Biochemist: The target is a DUF4326 domain-containing protein from Bacteroidetes bacterium ADurb.Bin028.

Target sequence: MKRVQRKRTKGYRIPENTKYVGRPTKWGNPFRVEDLGAEESVKRYKECILNNAMCYYYIDEIEASIQFDRFKWMSENLEQLRGFDLACFCSLSVPCHADALIELLS

Starting nanobody, numbered sequentially along the chain: QVQLVESGGGLVQSGDSLRLSCTASGRISSLALVGWYRQAPGKRRELVADISNLGSTTYADSVKGRFTISRDNTKDTVYLQMNSLKPEDTAVYYCNAWDPVNRRLYWGKGTQVTVSS

Here is the predicted structure of the unmutated complex.
Amino acid sequence: MKRVQRKRTKGYRIPENTKYVGRPTKWGNPFRVEDLGAEESVKRYKECILNNAMCYYYIDEIEASIQFDRFKWMSENLEQLRGFDLACFCSLSVPCHADALIELLS
Amino acid sequence: QVQLVESGGGLVQSGDSLRLSCTASGRISSLALVGWYRQAPGKRRELVADISNLGSTTYADSVKGRFTISRDNTKDTVYLQMNSLKPEDTAVYYCNAWDPVNRRLYWGKGTQVTVSS
């Protein structure tokens, strides 16, 4: 499994045997890079899948419940990604939540 | 039902330190995530730091290296040690806690921190 950068250029197509894991899919990372930096955002994402599926930093009770259910779903459904390369818009030169997903499946 | 009470705010000078406390009316160990947020006048409430029930911590970029969050489950208290305070740290600081069993997000009433130059 490897990371693939999805390009924003017109006509770009995601490669075969590749799943898009960015927003708005259920795999999207809700922990904003502008709030935490890339490393901390990805660390938090991974921890919420592993054992802290209850980890959430947004201030709204409804949103907290939604994210709790999303991370619980991700932890239970992680195997759906096995055998695919993972695409997001993030540059390959920076940490991305796709790295966390690949690591959890390794 | 959990009540959260913040304390330790005040007026300090740039470069000073403060320690905020957030004390829970119930067992804080049953709360999956406890966090500190702050809100300056005219701004949105923003995450400062949080700590999970397993001890994992997260910090906003603006406070990394200056602030330290910790928890003491025997006292049902979470602390925010704030060092090297700057005028831009001036805000009302709120504690919150997420209870996944009851799907409740609890908020304290806040404590004012004012940092003069």
């Amino acid at each position: 499994m490897k990371r693939v950068q999805r390009k924003r250029t017109k006509g770009y197509r995601i490669p075969e045997n590749t799943k898009y894991v960015g927003r708005p899919t259920k795999w999207g990372n809700p922990f904003r890079v502008e709030d935490l930096g890339a490393e901390e955002s990805v660390k938090r994402y991974k921890e919420c899948i592993l054992n802290n599926a209850m980890c959430y930093y947004y201030i709204d009770e409804i949103e907290a419940s939604i994210q709790f259910d999303r991370f619980k779903w991700m932890s239970e459904n992680l195997e759906q990604l096995r055998g695919f390369d993972l695409a997001c818009f993030c540059s390959l030169s920076v940490p991305c939540h796709a790295d966390a997903l690949i690591e959890l499946l390794s | 039902q959990v009540q959260l009470v913040e304390s330790g705010g005040g007026l300090v000078q740039s470069g000073d330190s403060l320690r905020l406390s957030c004390t829970a009316s119930g067992r804080i160990s049953s709360l999956a995530l406890v966090g500190w947020y702050r809100q300056a006048p005219g701004k949105r409430r923003e995450l400062v730091a949080d700590i999970s029930n397993l001890g994992s911590t997260t910090y906003a970029d603006s406070v990394k290296g200056r602030f330290t969050i910790s928890r003491d489950n025997t006292k049902d208290t979470v602390y925010l040690q704030m060092n090297s305070l700057k005028p831009e740290d001036t805000a009302v600081y709120y504690c919150n806690a997420w209870d996944p069993v009851n799907r409740r997000l609890y908020w304290g009433k806040g404590t004012q921190v004012t940092v003069s130059s």

Structural biologist: All the structures and binding outcomes here are computer predictions, not measurements.

Biochemist: The first step changes the binder by L54I in CDR2 and R104K in CDR3. What happens?

Structural biologist: L54 grazes target N51, and R104 forms a salt bridge with target E61. The pair is predicted to be tolerated. I54 still grazes N51, while K104 only brushes E61, so that bridge seems dispensable. The starting design remains our reference, the best so far.

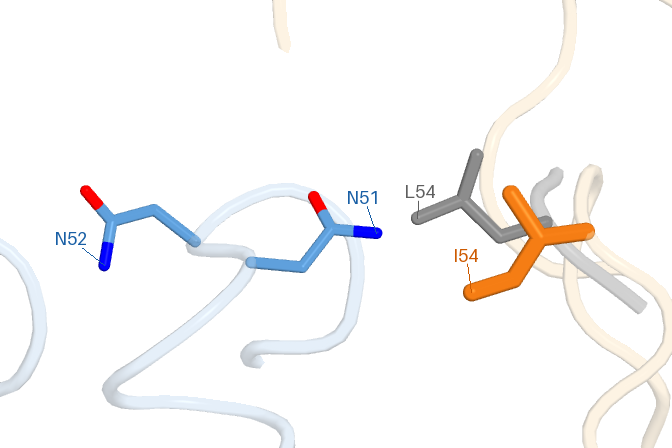
L54I near target N51 and N52, with the old side chain gray, the new one orange and target residues blue. The close-ups each come from a single predicted structure, whose polar contacts are dashed; the text follows the consensus of the predictions, so the two can differ.

Biochemist: What about L33K in CDR1 with D50L in CDR2?

Structural biologist: L33 rests against target Y56, and D50 pairs with target R44. Predicted affinity decreases. K33 still meets Y56, but L50 has no stable partner, and binder Y37 loses hold of target Y57. Leucine cannot balance arginine's charge, a likely cost, though the lysine may contribute.

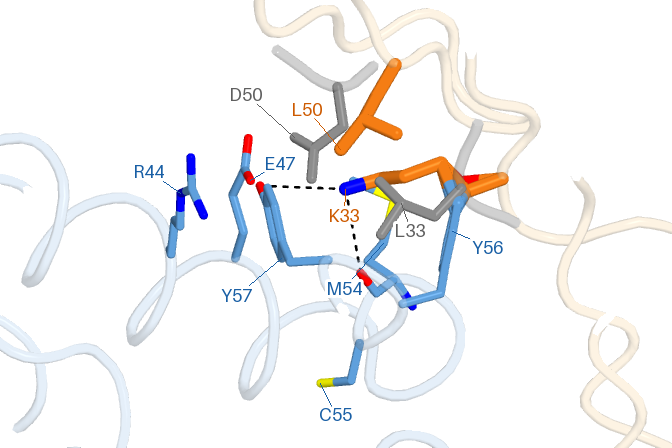
L33K and D50L with target R44, E47, M54 and Y56.

Biochemist: And L54I with T57P, both in CDR2?

Structural biologist: L54 skims target N51, and T57's backbone hydrogen-bonds to target K43. These changes are predicted to be harmless, but bring no gain and aren't kept. I54 skims target N51 and M54. P57 preserves the K43 bond, presumably through the carbonyl that proline retains.

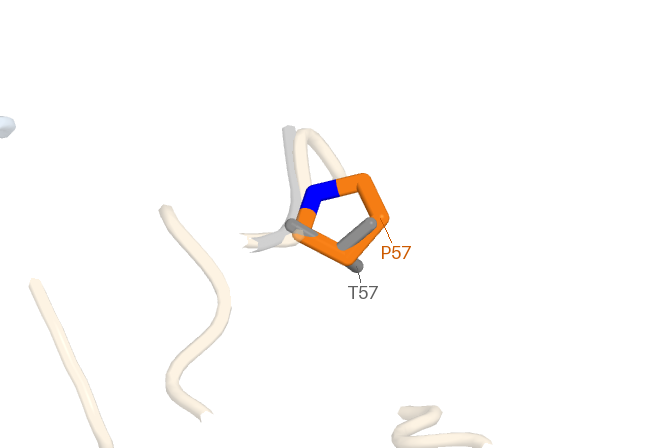
T57P, with no target residue close enough to draw.

Biochemist: How do S52A and R103S fare?

Structural biologist: S52 has no regular target contact. R103, in CDR3, hydrogen-bonds to S65, lies against F68 and salt-bridges D69 on a target helix. The result is predicted to be severely damaging, and no reliable binding arrangement emerges. Serine lacks arginine's reach and charge, which may explain it, although S52A could disturb CDR2.

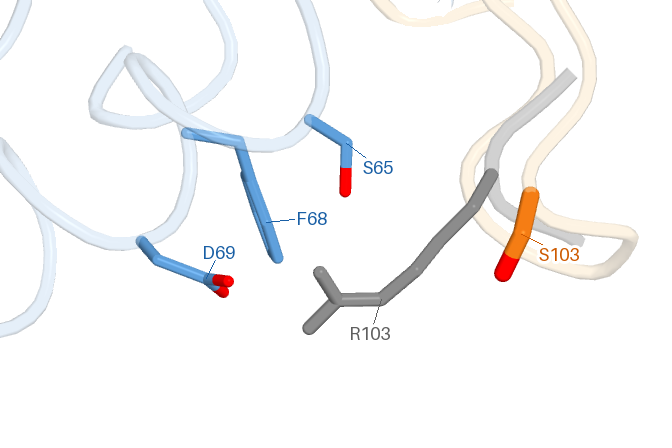
R103S overlaid on the reference pose, with target S65, F68 and D69.

Biochemist: Suppose we make L54F and T57Y.

Structural biologist: L54 sits at the edge of target N51, and T57 bonds to target K43 through its backbone. Predicted affinity falls, and the binder's placement becomes uncertain. The added rings may be awkward to accommodate, but there are no dependable contacts to confirm that.

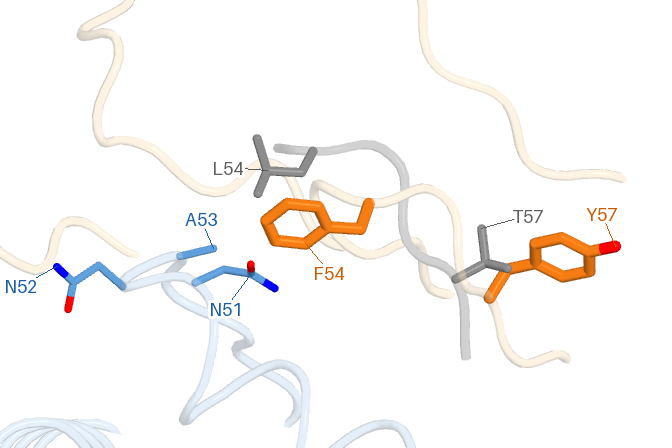
L54F and T57Y with target N51, N52 and A53.

Biochemist: What does S56Q do alongside R104K?

Structural biologist: S56, in CDR2, hydrogen-bonds to target E47, and R104 bridges to target E61. The combination is predicted to be advantageous and becomes the reference. Q56 lies against E47, K104 brushes E61, and binder Y59 gains a backbone hydrogen bond to target E40, though binder Y37 loses its bond to target Y57. Since R104K appeared in a neutral pair, glutamine's longer reach is the likelier help.

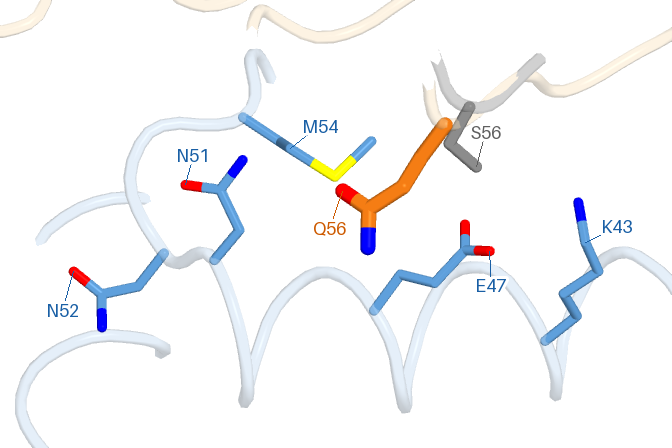
S56Q with target K43, E47, N51 and M54.

Biochemist: From there, what about Q56S with W98F?

Structural biologist: Q56 leans on target E47, while W98, in CDR3, covers target A64 and S65. This is predicted to be harmful. S56 regains its E47 bond and F98 meets target A64 and F68, but binder Y59 and D61 let go of target E40, D35 and L36. Either the shorter side chain or the smaller ring might shift the binder.

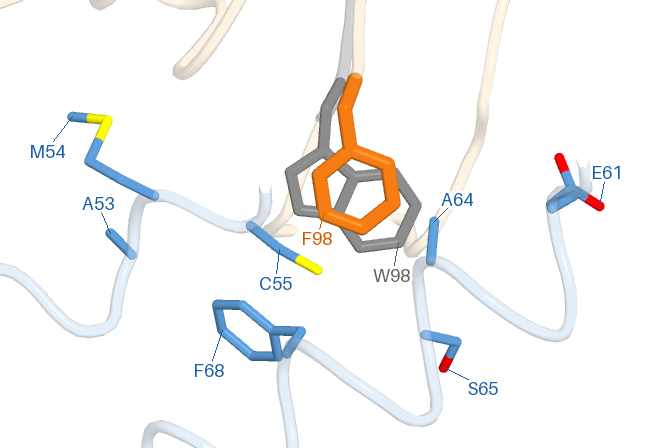
W98F with target A64, S65 and F68.

Biochemist: And T58Q with K104N?

Structural biologist: T58, in CDR2, nestles among target L36, E40 and R44, while K104 hardly reaches target E61. Predicted affinity drops sharply, leaving no trustworthy complex. I suspect glutamine fits poorly in threonine's snug site, though the pair also removes a positive charge near E61.

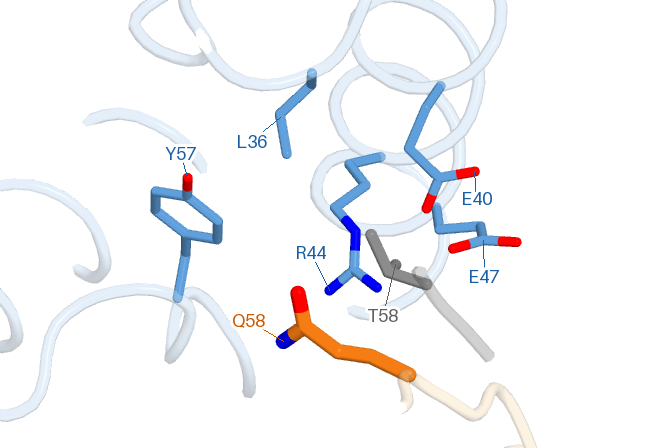
T58Q with target L36, E40 and R44.

Biochemist: Next is D50L with L105Y.

Structural biologist: D50 salt-bridges target R44. L105, in CDR3, fits against target I59 and E61, with a backbone hydrogen bond to E61. The step is predicted to be very harmful, and the binder finds no convincing position. Losing the acid and crowding leucine's site could both matter.

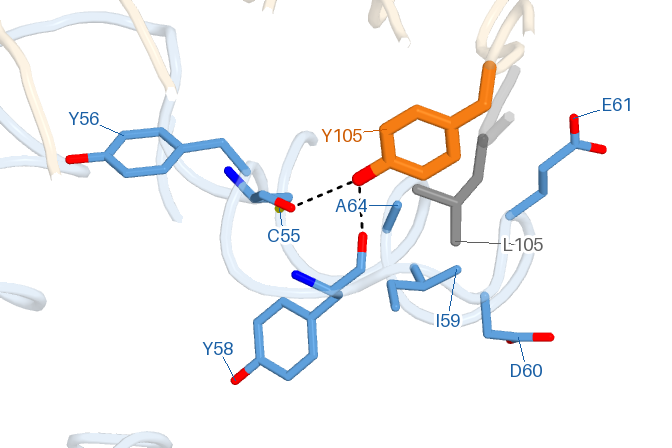
L105Y with target I59, D60 and E61.

Biochemist: What if those positions take D50W and L105K?

Structural biologist: Again D50 starts paired with target R44, and L105 against target I59 and E61. Predicted affinity decreases steeply, with no settled pose. Tryptophan offers no negative charge, and lysine probably suits the greasy I59 poorly, despite the acids nearby.

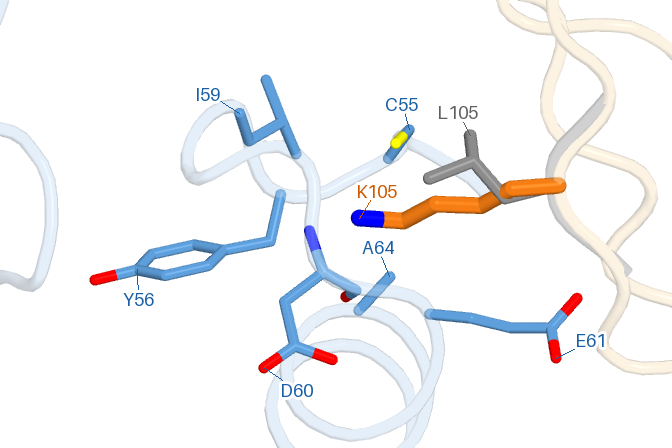
L105K overlaid on the reference pose, with target I59, D60 and E61.

Biochemist: How about R103I with L105F?

Structural biologist: R103 engages target S65, F68 and D69, and L105 engages target I59 and E61. Replacing both is predicted to be highly damaging, and the docking is unreliable. Isoleucine cannot make arginine's polar bonds, and a rigid ring may not fit where leucine does.

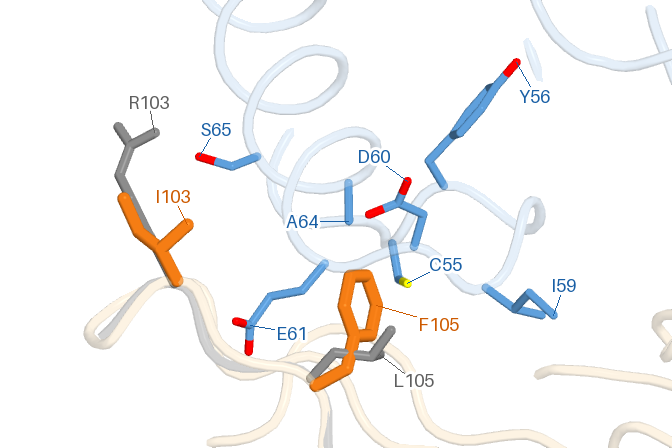
R103I and L105F overlaid on the reference pose, with target I59, E61 and S65.

Biochemist: What comes of A32G in CDR1 with N96S in CDR3?

Structural biologist: A32 touches target A53, and N96 has no consistent partner. The pair is predicted to be helpful, so it joins the reference. G32 only skims A53, while S96 hydrogen-bonds to target Y56. The binder's R44 also moves away from the like-charged target R32. Smaller residues may let the loops settle better, but neither change can be credited separately.

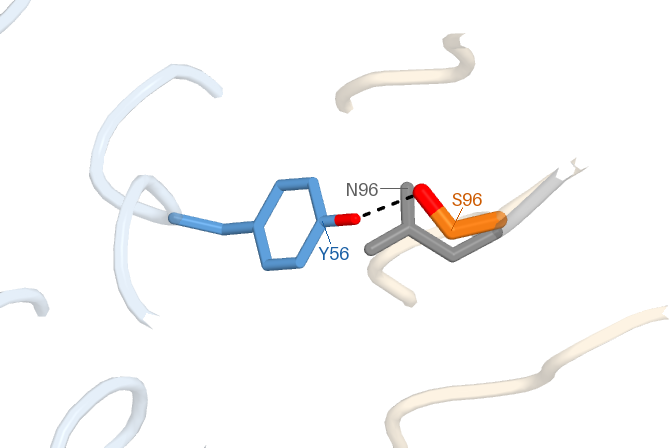
N96S with target Y56.

Biochemist: And Q56Y with P100Y?

Structural biologist: Q56 now lies against target E47 and M54 and hydrogen-bonds to target N51. P100, in CDR3, meets target A53 and F68. Predicted affinity goes down. The tyrosines keep the packing, but the N51 bond disappears, and binder L47 and W98 part from target Y57 and F68, respectively. The extra bulk seems to displace neighbours.

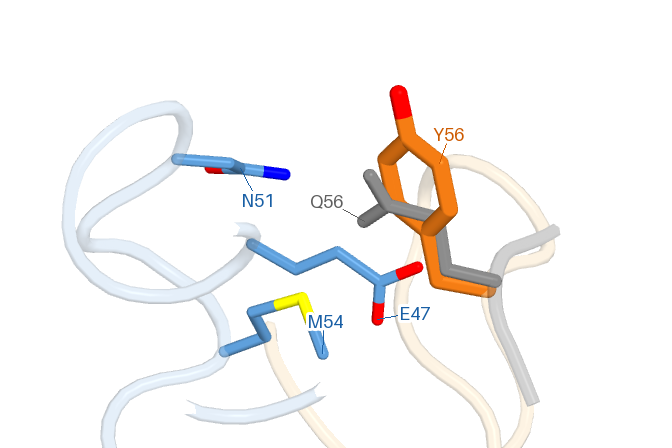
Q56Y with target E47, N51 and M54.

Biochemist: What about L54V with Y59G?

Structural biologist: L54 rests on target N51, and Y59's backbone bonds to target E40. These changes are predicted to be strongly damaging. V54 and G59 barely reach those partners, and binder Q56 loses its N51 bond. Glycine may leave this stretch of CDR2 too flexible, while valine shortens its reach.

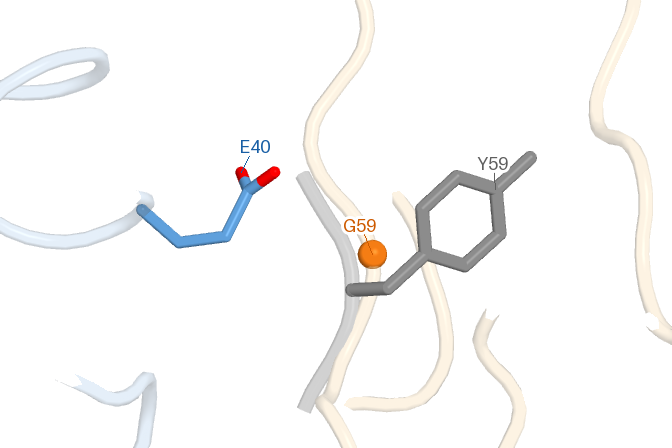
Y59G with target E40.

Biochemist: Then T58R with R103Q?

Structural biologist: T58 touches target L36 and hydrogen-bonds to target R44, while R103 holds target S65, F68 and D69. Predicted affinity plunges, and no credible pose remains. The new arginine would put a long, positive side chain beside R44, and glutamine cannot salt-bridge D69.

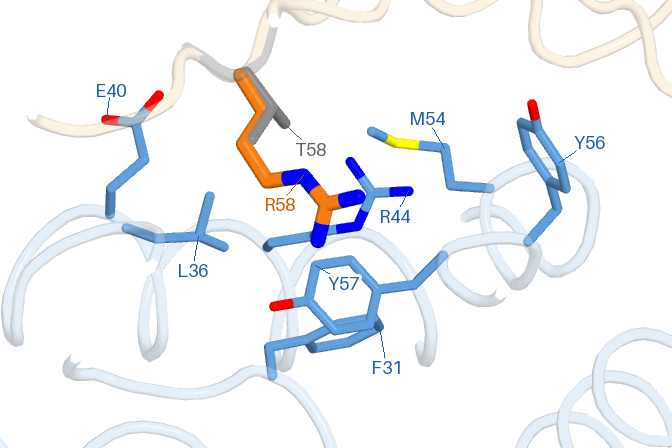
T58R overlaid on the reference pose, with target L36, E40 and R44.

Biochemist: How does G32F do with D50L?

Structural biologist: G32 just brushes target A53, and D50 pairs with target R44. This is predicted to be very harmful, with the binding geometry unresolved. Removing the salt bridge is again suspect, and phenylalanine may crowd a spot that accepts alanine or glycine.

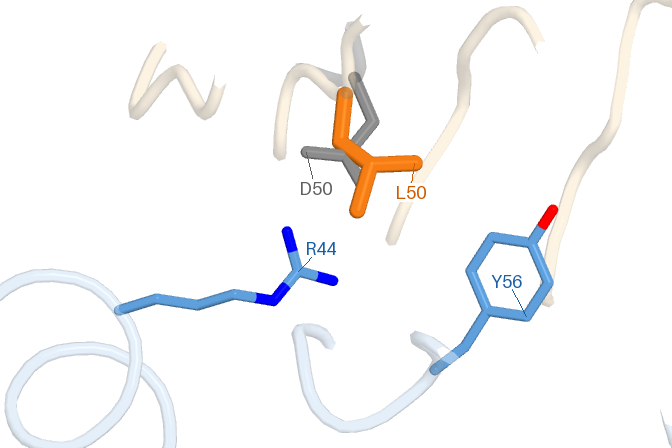
D50L overlaid on the reference pose, with target R44 and Y56.

Biochemist: And L33V with V34I, both in CDR1?

Structural biologist: L33 contacts target M54 and Y56, whereas V34 has no lasting target contact. Predicted affinity increases, and both changes enter the reference. V33 keeps only M54, I34 gains no partner, and binder R44 approaches target R32 again. The contacts don't explain the gain, though the nanobody's internal packing might.

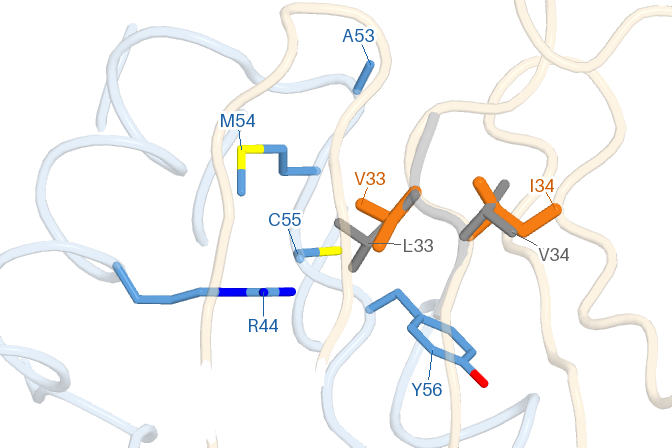
L33V and V34I with target M54 and Y56.

Biochemist: What follows from V33M with Q56R?

Structural biologist: V33 sits against target M54, while Q56 leans on target E47 and bonds to target N51. The pair is predicted to be severely damaging. M33 adds target Y56, and R56 salt-bridges E47, but the N51 bond goes, as do backbone bonds from binder T57, Y59 and D61 to target K43, E40 and D35. The longer side chains may push that stretch out of position.

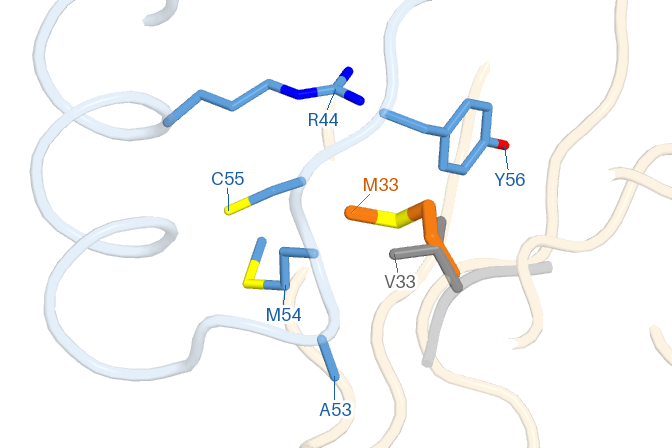
V33M with target A53, M54 and Y56.

Biochemist: And V33M with S96N?

Structural biologist: V33 touches target M54, and S96 by now has no persistent partner. Predicted affinity decreases greatly. M33 keeps M54, N96 grazes target Y58, and binder Y59 loses its bond to target E40. Both pairs containing V33M fare badly, casting suspicion on methionine without isolating it.

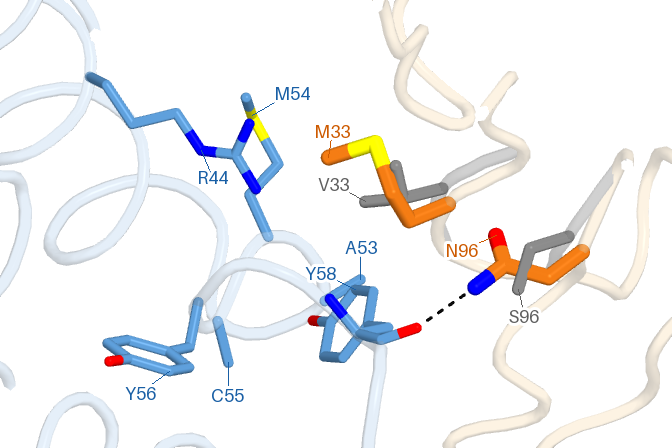
V33M and S96N with target M54, Y56 and Y58.

Biochemist: Which design comes out best overall?

Structural biologist: The one carrying A32G, L33V, V34I, S56Q, N96S and R104K. Its predicted binding is far better than the start's, with moderate confidence in the interface.

Final sequence: QVQLVESGGGLVQSGDSLRLSCTASGRISSLGVIGWYRQAPGKRRELVADISNLGQTTYADSVKGRFTISRDNTKDTVYLQMNSLKPEDTAVYYCSAWDPVNRKLYWGKGTQVTVSS

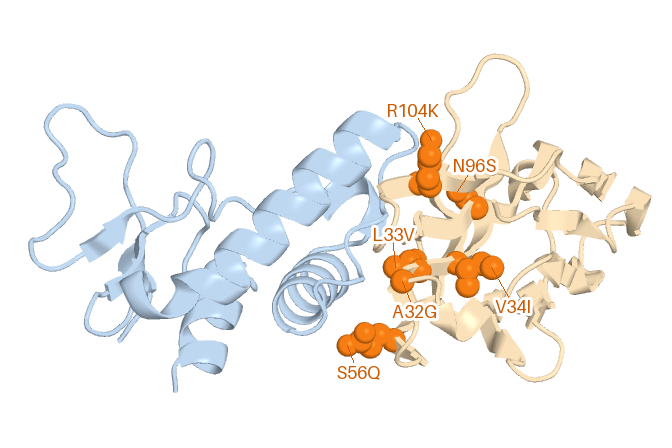
The final complex, with the target pale blue, the binder pale orange and side chains that differ from the start as orange spheres.

Biochemist: So what does this target want from a binder?

Structural biologist: The predictions favor an acid at binder position 50 facing target R44, a compact threonine at 58 against target L36 and R44, and glutamine at 56 spanning target E47 and N51. The backbones of binder T57, Y59 and D61 should stay bonded to target K43, E40 and D35.

In CDR3, they favor W98 and P100 against target F68, arginine at 103 reaching target D69, and leucine at 105 beside target I59, which framework residues Y37, R45 and W107 also contact. Small residues suit binder positions 32 and 96, and valine at 33 with isoleucine at 34 suits the region by target M54. A salt bridge from 104 looks optional.

They disfavor removing the charge at 50 or 103, longer side chains at 33 or 58, tyrosine or arginine at 56, glycine at 59, and rings or lysine at 105. Every change came paired with another, so these preferences remain inferences.